# Shaping a minibinder against a bacterial HPt domain

A lone phenylalanine sits among the leucines of the binding site on our target, an HPt domain-containing protein from bacteria. The same largely helical surface also carries a string of glutamates and aspartates.

The target sequence is: MNFRKLAESQGLEEDEFLELVELFVETCASDLDRLQSAIARGDTQLAVQAAHSIKGASGNLGLHEIYEMAKSVEEKAREKSLEGATEAVKAMREKNDQLSESLRKLG

The starting minibinder, 75 residues long, is: GPRKRMVIRIWRRRGDSPVNRHLISFLERWDGGDIDDSVAEFRAILEADPRVTADETSKYVHLLRLILSFLVYDN

Here is the predicted structure of the unmutated complex.
């Protein structure tokens, strides 16, 4: 992940952008826990809320892979479907863990 | 909520410039609401302060939008 390039695309200093990425990693993990709970309960409304939060935050930071997965989950949940949502949660969590690891290497 | 307190702590560490004080003050007052309306209000605040440059206004308006997207579900 080239954080300097992403920060520049957002008009931010790299250190400012990294603070937002750290915040994202924590909030995304929390939202993925909410989404996983929604899936376990069959609660598509909660799934919409959790996926929407991940989509918005990831999109604003230019984290395209997480954004697309969250968007797909949100769209399906709005249609009352959780098809593929468990797999998407796993994939998003793996990417979020990769972001977290990248931040630790810079610190 | 806890996310808001974290964001305020982070940005308070970055200094005491007029634009940063406006950001912190706005975040402290923000009680939820439409993000577009909130960003528009914040832009007007910055534009009214002659100590804040046009470049700073553009940057911090964008920054506020990013920050508020993290706070939407901070209940």

All structures and changes in binding here are computed from predicted interfaces, and none is measured.

The binder presents two helices. Helix 1 runs along the target from D15 to D31, while helix 4 reaches target Q10, E16, N60 and the nonpolar patch around F24. Each variant is compared with the parent sequence, meaning the best design so far, and every swap names a binder residue.

## 1. H62→E + I67→R

In helix 4, H62 rests against target Q10 and hydrogen-bonds to it, while I67 grazes target L20. For the binder carrying both swaps, predicted association is strongly disfavored relative to the parent sequence.

The variant cannot be placed reliably on the target, so its contacts are unknown. Disturbing the hydrogen bond or putting a charge beside leucine could each be responsible. Neither swap is kept.

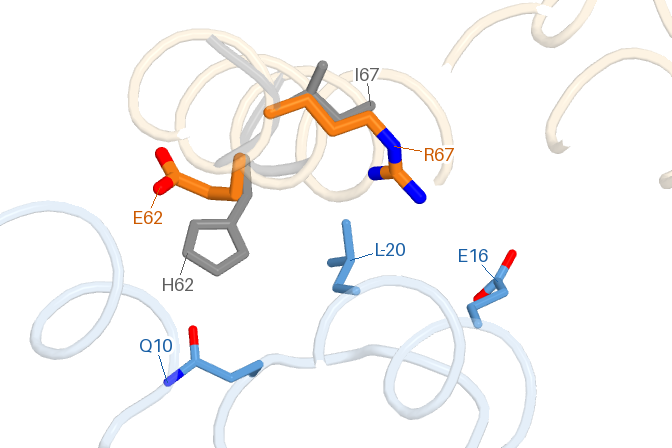
H62→E + I67→R laid onto the parent's pose, with old side chains gray, new ones orange, and target Q10, E16 and L20 blue. Only one of the repeated predictions is pictured each time, with dashes for its possible hydrogen bonds; only those that persist from model to model count as bonds in the text.

## 2. L63→I + F70→M

Also in helix 4, L63 only brushes target L12 and L20, whereas F70 covers target L20, L23, F24, A57 and L61. Relative to the parent sequence, the pair is predicted to favor complex formation.

I63 settles against target L12, and M70 retains target L23, F24 and A57. Isoleucine's branching or methionine's flexibility may improve the fit, but we cannot divide the credit. Both swaps enter the parent sequence.

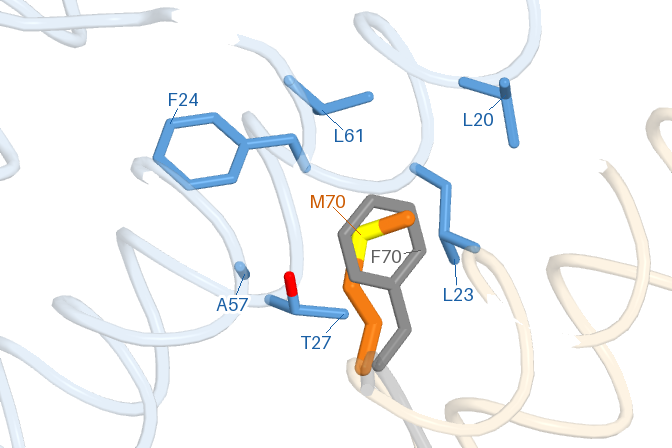
F70→M beside target L20, L23, F24, T27, A57 and L61.

## 3. K59→R

K59, in helix 4, lies against target L12 and E16 and forms a salt bridge with the latter. The bottom line on this swap is much improved predicted binding.

R59 preserves those contacts and adds target E13, while binder H62 and I63 gain packing nearby. Arginine's broad, flat guanidinium group probably covers this acidic edge better than lysine's small amine. R59 is carried forward.

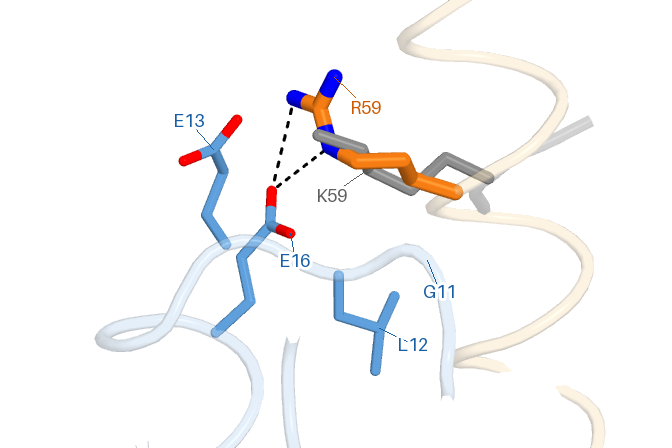
K59→R beside target G11, L12, E13 and E16.

## 4. I10→A

In helix 1, I10 touches target E19, E22 and L23. If this swap is made, the binder is expected to bind worse.

A10 reaches only target E19, and binder R13 loses its salt bridge to target E22. A methyl group seems too small to cover the leucine and the carbon stems of the glutamates. The parent sequence keeps I10.

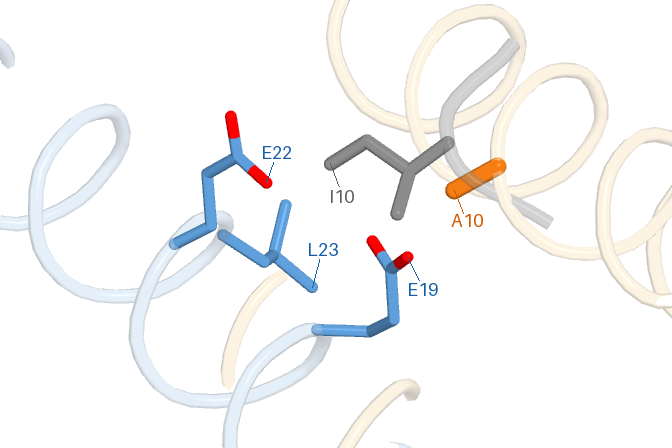
I10→A beside target E19, E22 and L23.

## 5. R14→K + L66→F

R14 in helix 1 pairs with target D15 and leans on E19; L66 in helix 4 meets target L20 and N60. Judged against the parent sequence, these swaps confer greatly diminished predicted binding.

K14 keeps the same partners, and F66 adds target L23, A57 and L61. However, binder I67 loses target L20, and binder M70 loses target F24. The ring may displace its neighbors, though lysine could also carry the cost. Both swaps are dropped.

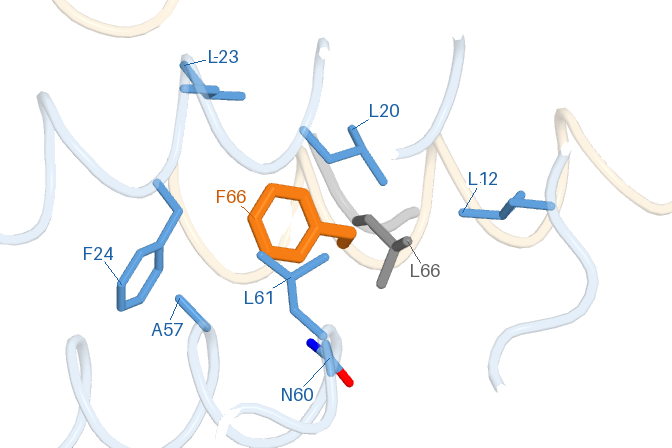
L66→F among target L12, L20, L23, F24, A57, N60 and L61.

## 6. M6→R + I10→A

These helix 1 residues share target E22 and L23, with M6 also touching target E26 and I10 target E19. For the binder carrying both swaps, modelled association is heavily disfavored relative to the parent sequence.

R6 forms salt bridges with target E22 and E26, but neither new residue covers target L23. The loss exceeds that of I10→A alone, suggesting that the new charge pairs do not replace methionine's nonpolar contact. The parent sequence stands.

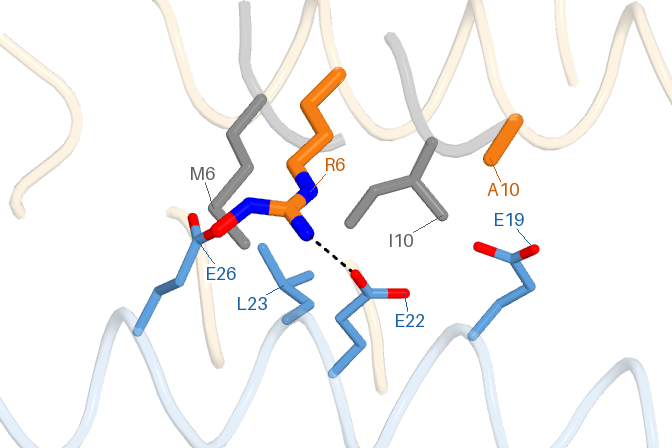
M6→R + I10→A beside target E19, E22, L23 and E26.

## 7. R59→L + Y60→E

In helix 4, R59 contacts target L12 and E13 and bridges to E16, which binder Y60 just skims. Relative to the parent sequence, the pair is predicted to disfavor complex formation sharply.

L59 makes only glancing contacts, and E60 sits close to the like charge of target E16. Removing an attraction while adding a repulsion is the likely explanation. Neither swap is retained.

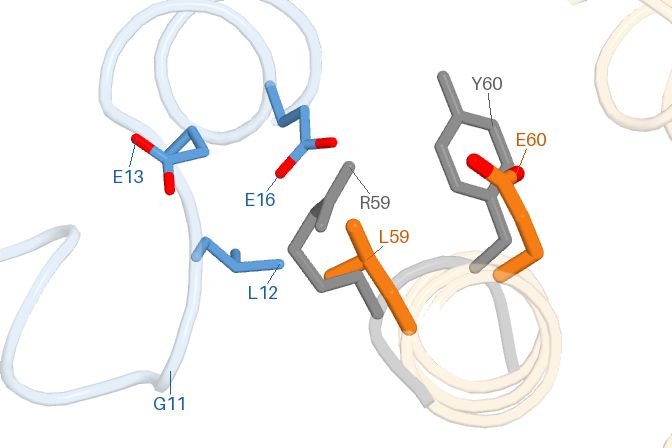
R59→L + Y60→E beside target G11, L12, E13 and E16.

## 8. R3→N

R3, early in helix 1, rests on target T27, hydrogen-bonds to its backbone and to target S30, and forms a salt bridge with target D31. The bottom line here is that predicted binding is essentially unaffected.

N3 keeps only the packing against target T27. The contacts do not explain why losing so much polar bonding costs so little. With no clear gain, R3 stays.

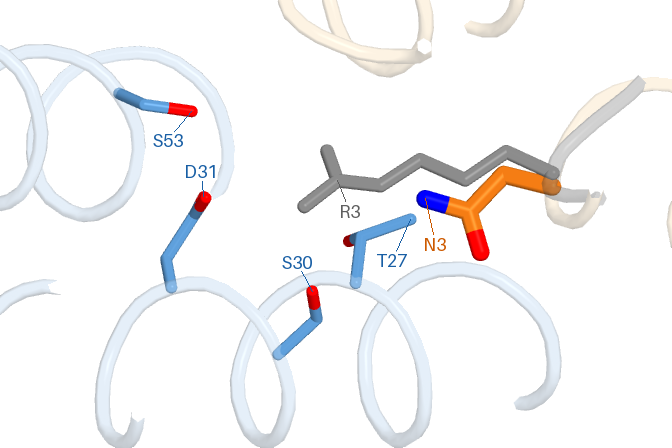
R3→N beside target T27, S30, D31 and S53.

## 9. R13→A

R13 extends from helix 1 to form salt bridges with target E19 and E22. If it becomes alanine, the binder is predicted to bind worse.

A13 has no lasting contact with the target, and the other contacts are unchanged. This points to the lost charge pairing as the cause. The parent sequence keeps R13.

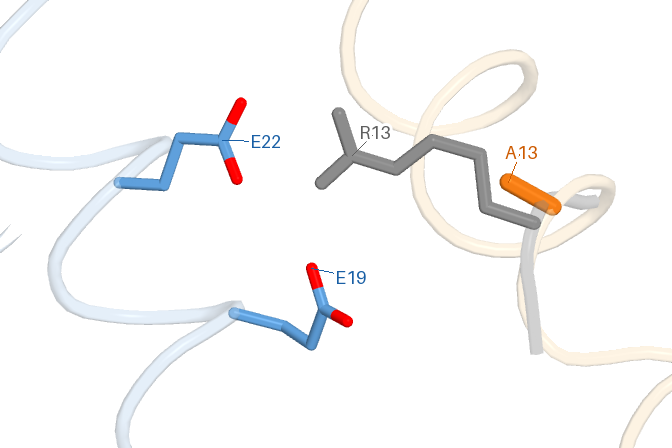
R13→A beside target E19 and E22.

## 10. W11→A + L66→F

W11 in helix 1 lies over target E19 and L20, and L66 in helix 4 touches target L20 and N60. Judged against the parent sequence, the pair confers little change in computed binding.

A11 falls out of contact, while F66 adds target L23, F24, A57 and L61. Binder H62, R65 and S69 also gain contacts at target N60 or G56. Gains along helix 4 may offset losses along helix 1, or removing one large ring may make room for another. Neither swap is adopted.

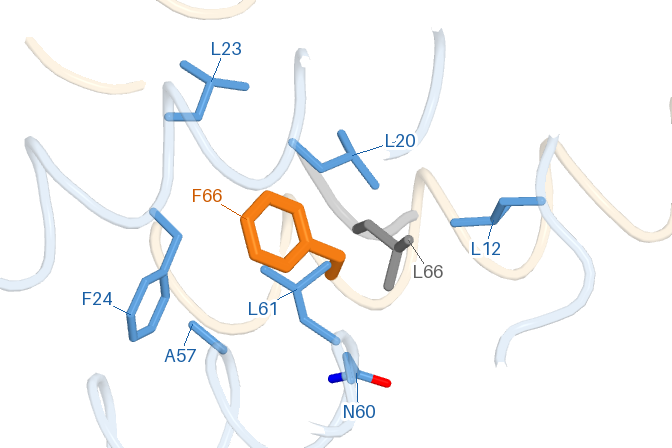
L66→F among target L12, L20, L23, F24, A57, N60 and L61.

## 11. W11→L

Here the tryptophan over target E19 and L20 is replaced on its own. For the binder carrying leucine, predicted association is disfavored relative to the parent sequence.

L11 scarcely reaches target E19, and binder M6 and I10 both come off target L23. With the rest of the sequence unchanged, leucine apparently lacks the reach to stand in for the indole ring. W11 remains.

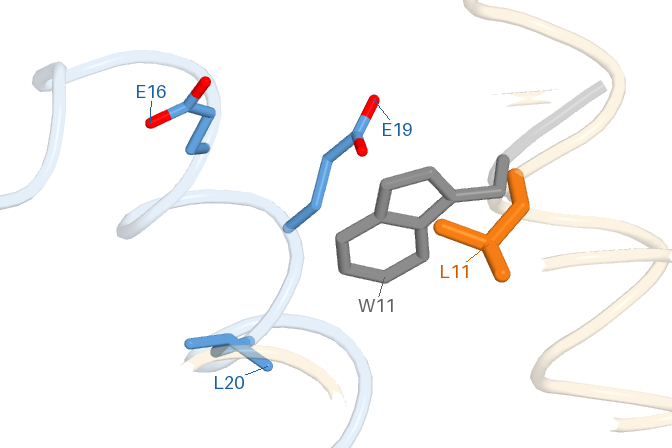
W11→L beside target E16, E19 and L20.

## 12. M6→S + R13→E

Along helix 1, M6 covers target E22, L23 and E26, while R13 pairs with target E19 and E22. Relative to the parent sequence, these swaps are computed to disfavor complex formation strongly.

S6 merely brushes target E26, E13 finds no steady partner, and binder I10 loses target E22 and L23. Lost packing and a negative charge facing an acidic surface probably both contribute. The variant is set aside.

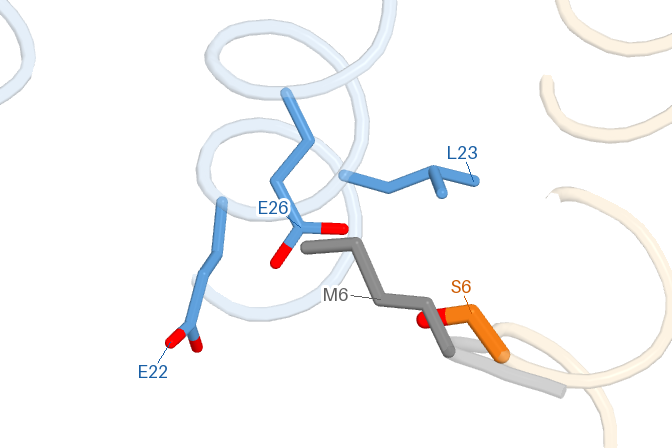
M6→S beside target E22, L23 and E26.

## 13. R3→I + M6→H

In helix 1, R3 engages target T27, S30 and D31, and M6 spans target E22, L23 and E26. The bottom line on this pair is far poorer predicted binding.

I3 retains only packing against target T27, H6 hardly meets target L23 and E26, and binder I10 again loses target E22 and L23. Since position 3 tolerates asparagine, suspicion falls on the stiffer, more polar histidine, although neither swap is tested alone. Both are discarded.

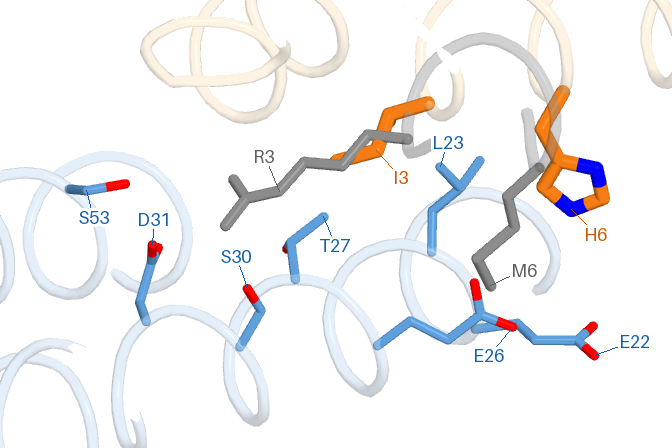
R3→I + M6→H beside target E22, L23, E26, T27, S30 and D31.

## 14. W11→K

This swap puts a positive charge where tryptophan covers target E19 and L20. If it is made, the binder is expected to bind far worse.

K11 makes no stable contact despite the target's many acids. Binder R5 and R9 now meet target E26 and E22, respectively, while binder R3 loses its bridge to target D31, suggesting that helix 1 shifts. Complementary charge seems a poor substitute for the ring's packing, and W11 stays.

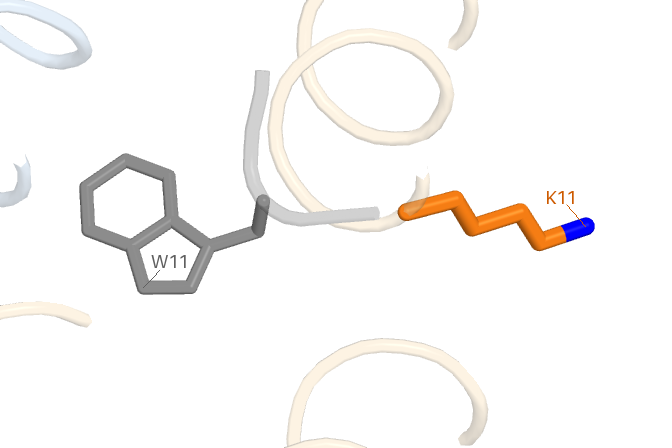
W11→K with the parent binder laid onto the variant's pose and no target residue near enough to draw.

## 15. I10→Y + R59→K

I10 in helix 1 touches target E19, E22 and L23; R59 in helix 4 engages target L12, E13 and E16. Judged against the parent sequence, the pair confers diminished modelled binding.

Y10 hydrogen-bonds to target D15 and the backbone of D15 and E16, while binder W11 trades target E19 and L20 for E16. K59 keeps its salt bridge but packs only against target L12. Reversing the large gain of variant 3 could account for the loss, so tyrosine need not be harmful. The parent sequence is unchanged.

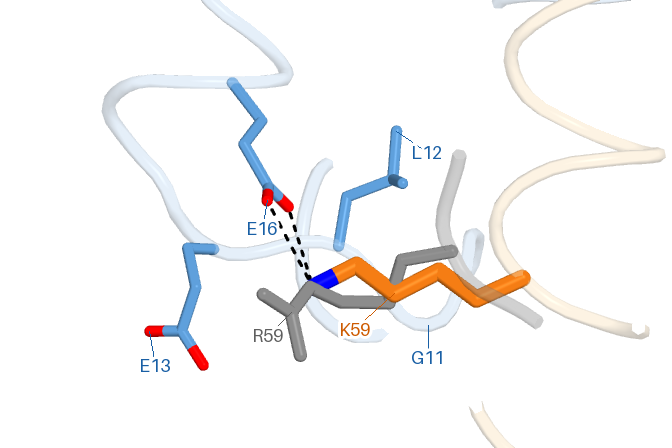
R59→K beside target G11, L12, E13 and E16.

## 16. R3→K

This swap conserves the charge of R3, the helix 1 partner of target T27, S30 and D31. For the binder carrying lysine, computed association is disfavored relative to the parent sequence.

K3 still touches target T27 and bridges to D31, but the hydrogen bonds are gone. Asparagine loses them too without a clear penalty, so they do not explain the result. R3 is retained.

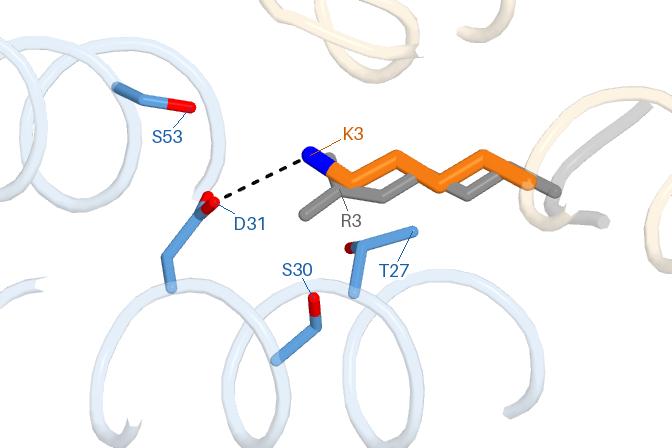
R3→K beside target T27, S30, D31 and S53.

## 17. V7→I

V7, in helix 1, sits against target L23. Relative to the parent sequence, isoleucine is predicted to disfavor complex formation by a wide margin.

I7 still touches target L23, and binder M6 loses target E22. The extra carbon may crowd a snug spot, but the contacts hardly account for so large an effect. V7 stays.

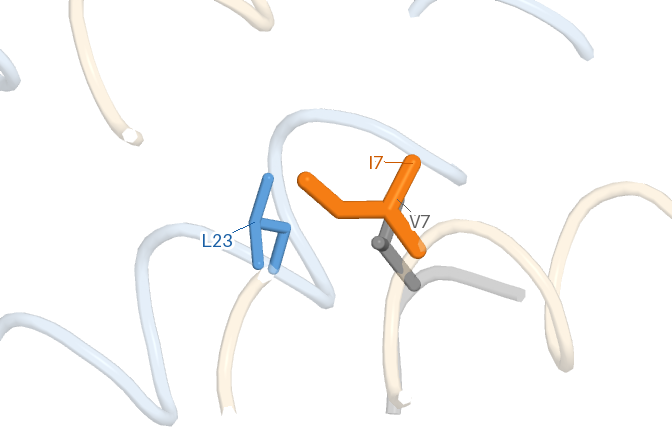
V7→I beside target L23.

## 18. L66→V

L66 projects from helix 4 toward target L20 and N60. The bottom line on shortening it to valine is improved predicted binding.

V66 keeps both partners and adds target L61. Binder H62 gains a hydrogen bond to the backbone of target N60, binder R65 packs against that asparagine, and binder S69 meets target G56. The smaller residue may let helix 4 seat more closely, outweighing helix 1's lost contacts with target E22. Similar gains accompany F66 in variant 10, so small size is not the only route to them. V66 joins the parent sequence.

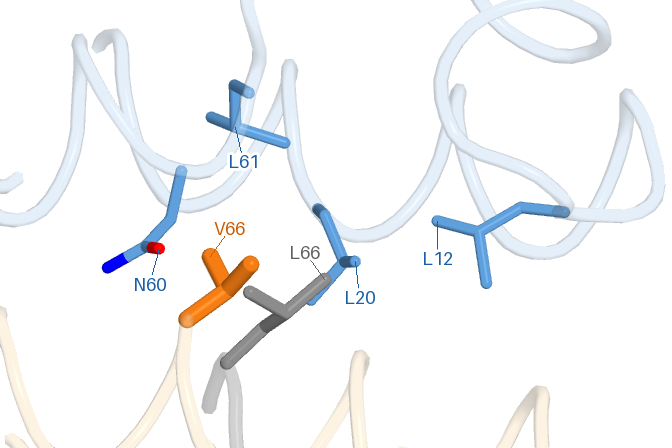
L66→V beside target L12, L20, N60 and L61.

## 19. Y60→F

Y60, in helix 4, makes only a glancing contact with target E16. If its hydroxyl is removed by this swap, the binder is expected to bind about equally well.

F60 skims the same glutamate, suggesting that the hydroxyl contributes little. Binder Y73 loses a backbone hydrogen bond to target R34 without evident cost. The parent sequence keeps Y60.

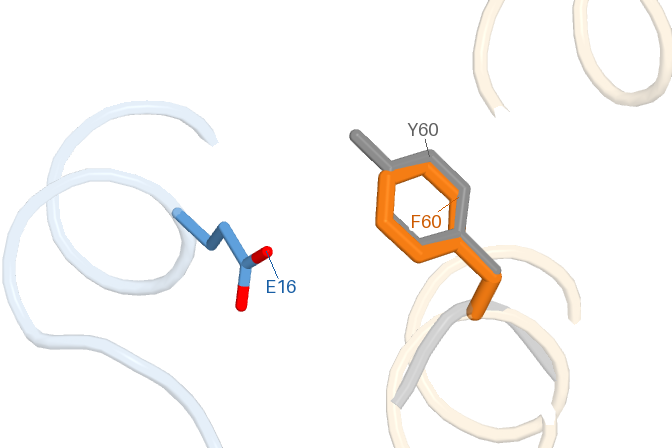
Y60→F beside target E16.

## What this target wants

The best design carries K59→R + L63→I + L66→V + F70→M, all in helix 4, and its predicted binding is far better than that of the starting design.

Its sequence is: GPRKRMVIRIWRRRGDSPVNRHLISFLERWDGGDIDDSVAEFRAILEADPRVTADETSRYVHILRVILSMLVYDN

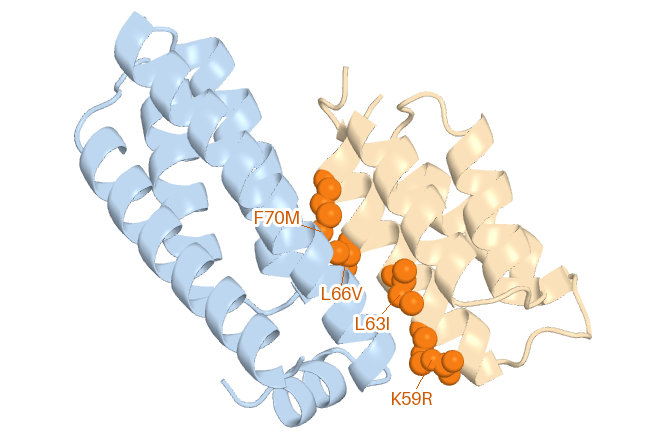
The final complex, with the target pale blue, the binder pale orange, and the side chains changed by K59→R + L63→I + L66→V + F70→M as orange spheres.

On binder helix 4, the predictions favor arginine over lysine at 59, against target L12, E13 and E16. They favor nonpolar side chains over the target's leucine-rich patch: compact valine at 66, and I63 with M70, which are supported only as a pair. Binder H62 and S69 supply hydrogen bonds to target Q10 and N60, though neither is tested alone.

On binder helix 1, the predictions favor methionine at 6 and valine at 7 against target L23, more bulk than alanine at 10, and tryptophan at 11 over target E19 and L20. Losing that ring is tolerated only in the variant that also carries F66. Arginine is favored over alanine at 13, although its salt bridges are absent from the final complex. Position 3 accepts arginine or asparagine better than lysine, and position 60 accepts tyrosine or phenylalanine.

The predictions argue against enlarging binder V7 or putting lysine at 11. Paired swaps also caution against polar residues at 6 and glutamates facing the target's acidic stretch. Overall, they favor close nonpolar packing bordered by arginines, and an added salt bridge does not appear to make up for giving that packing away.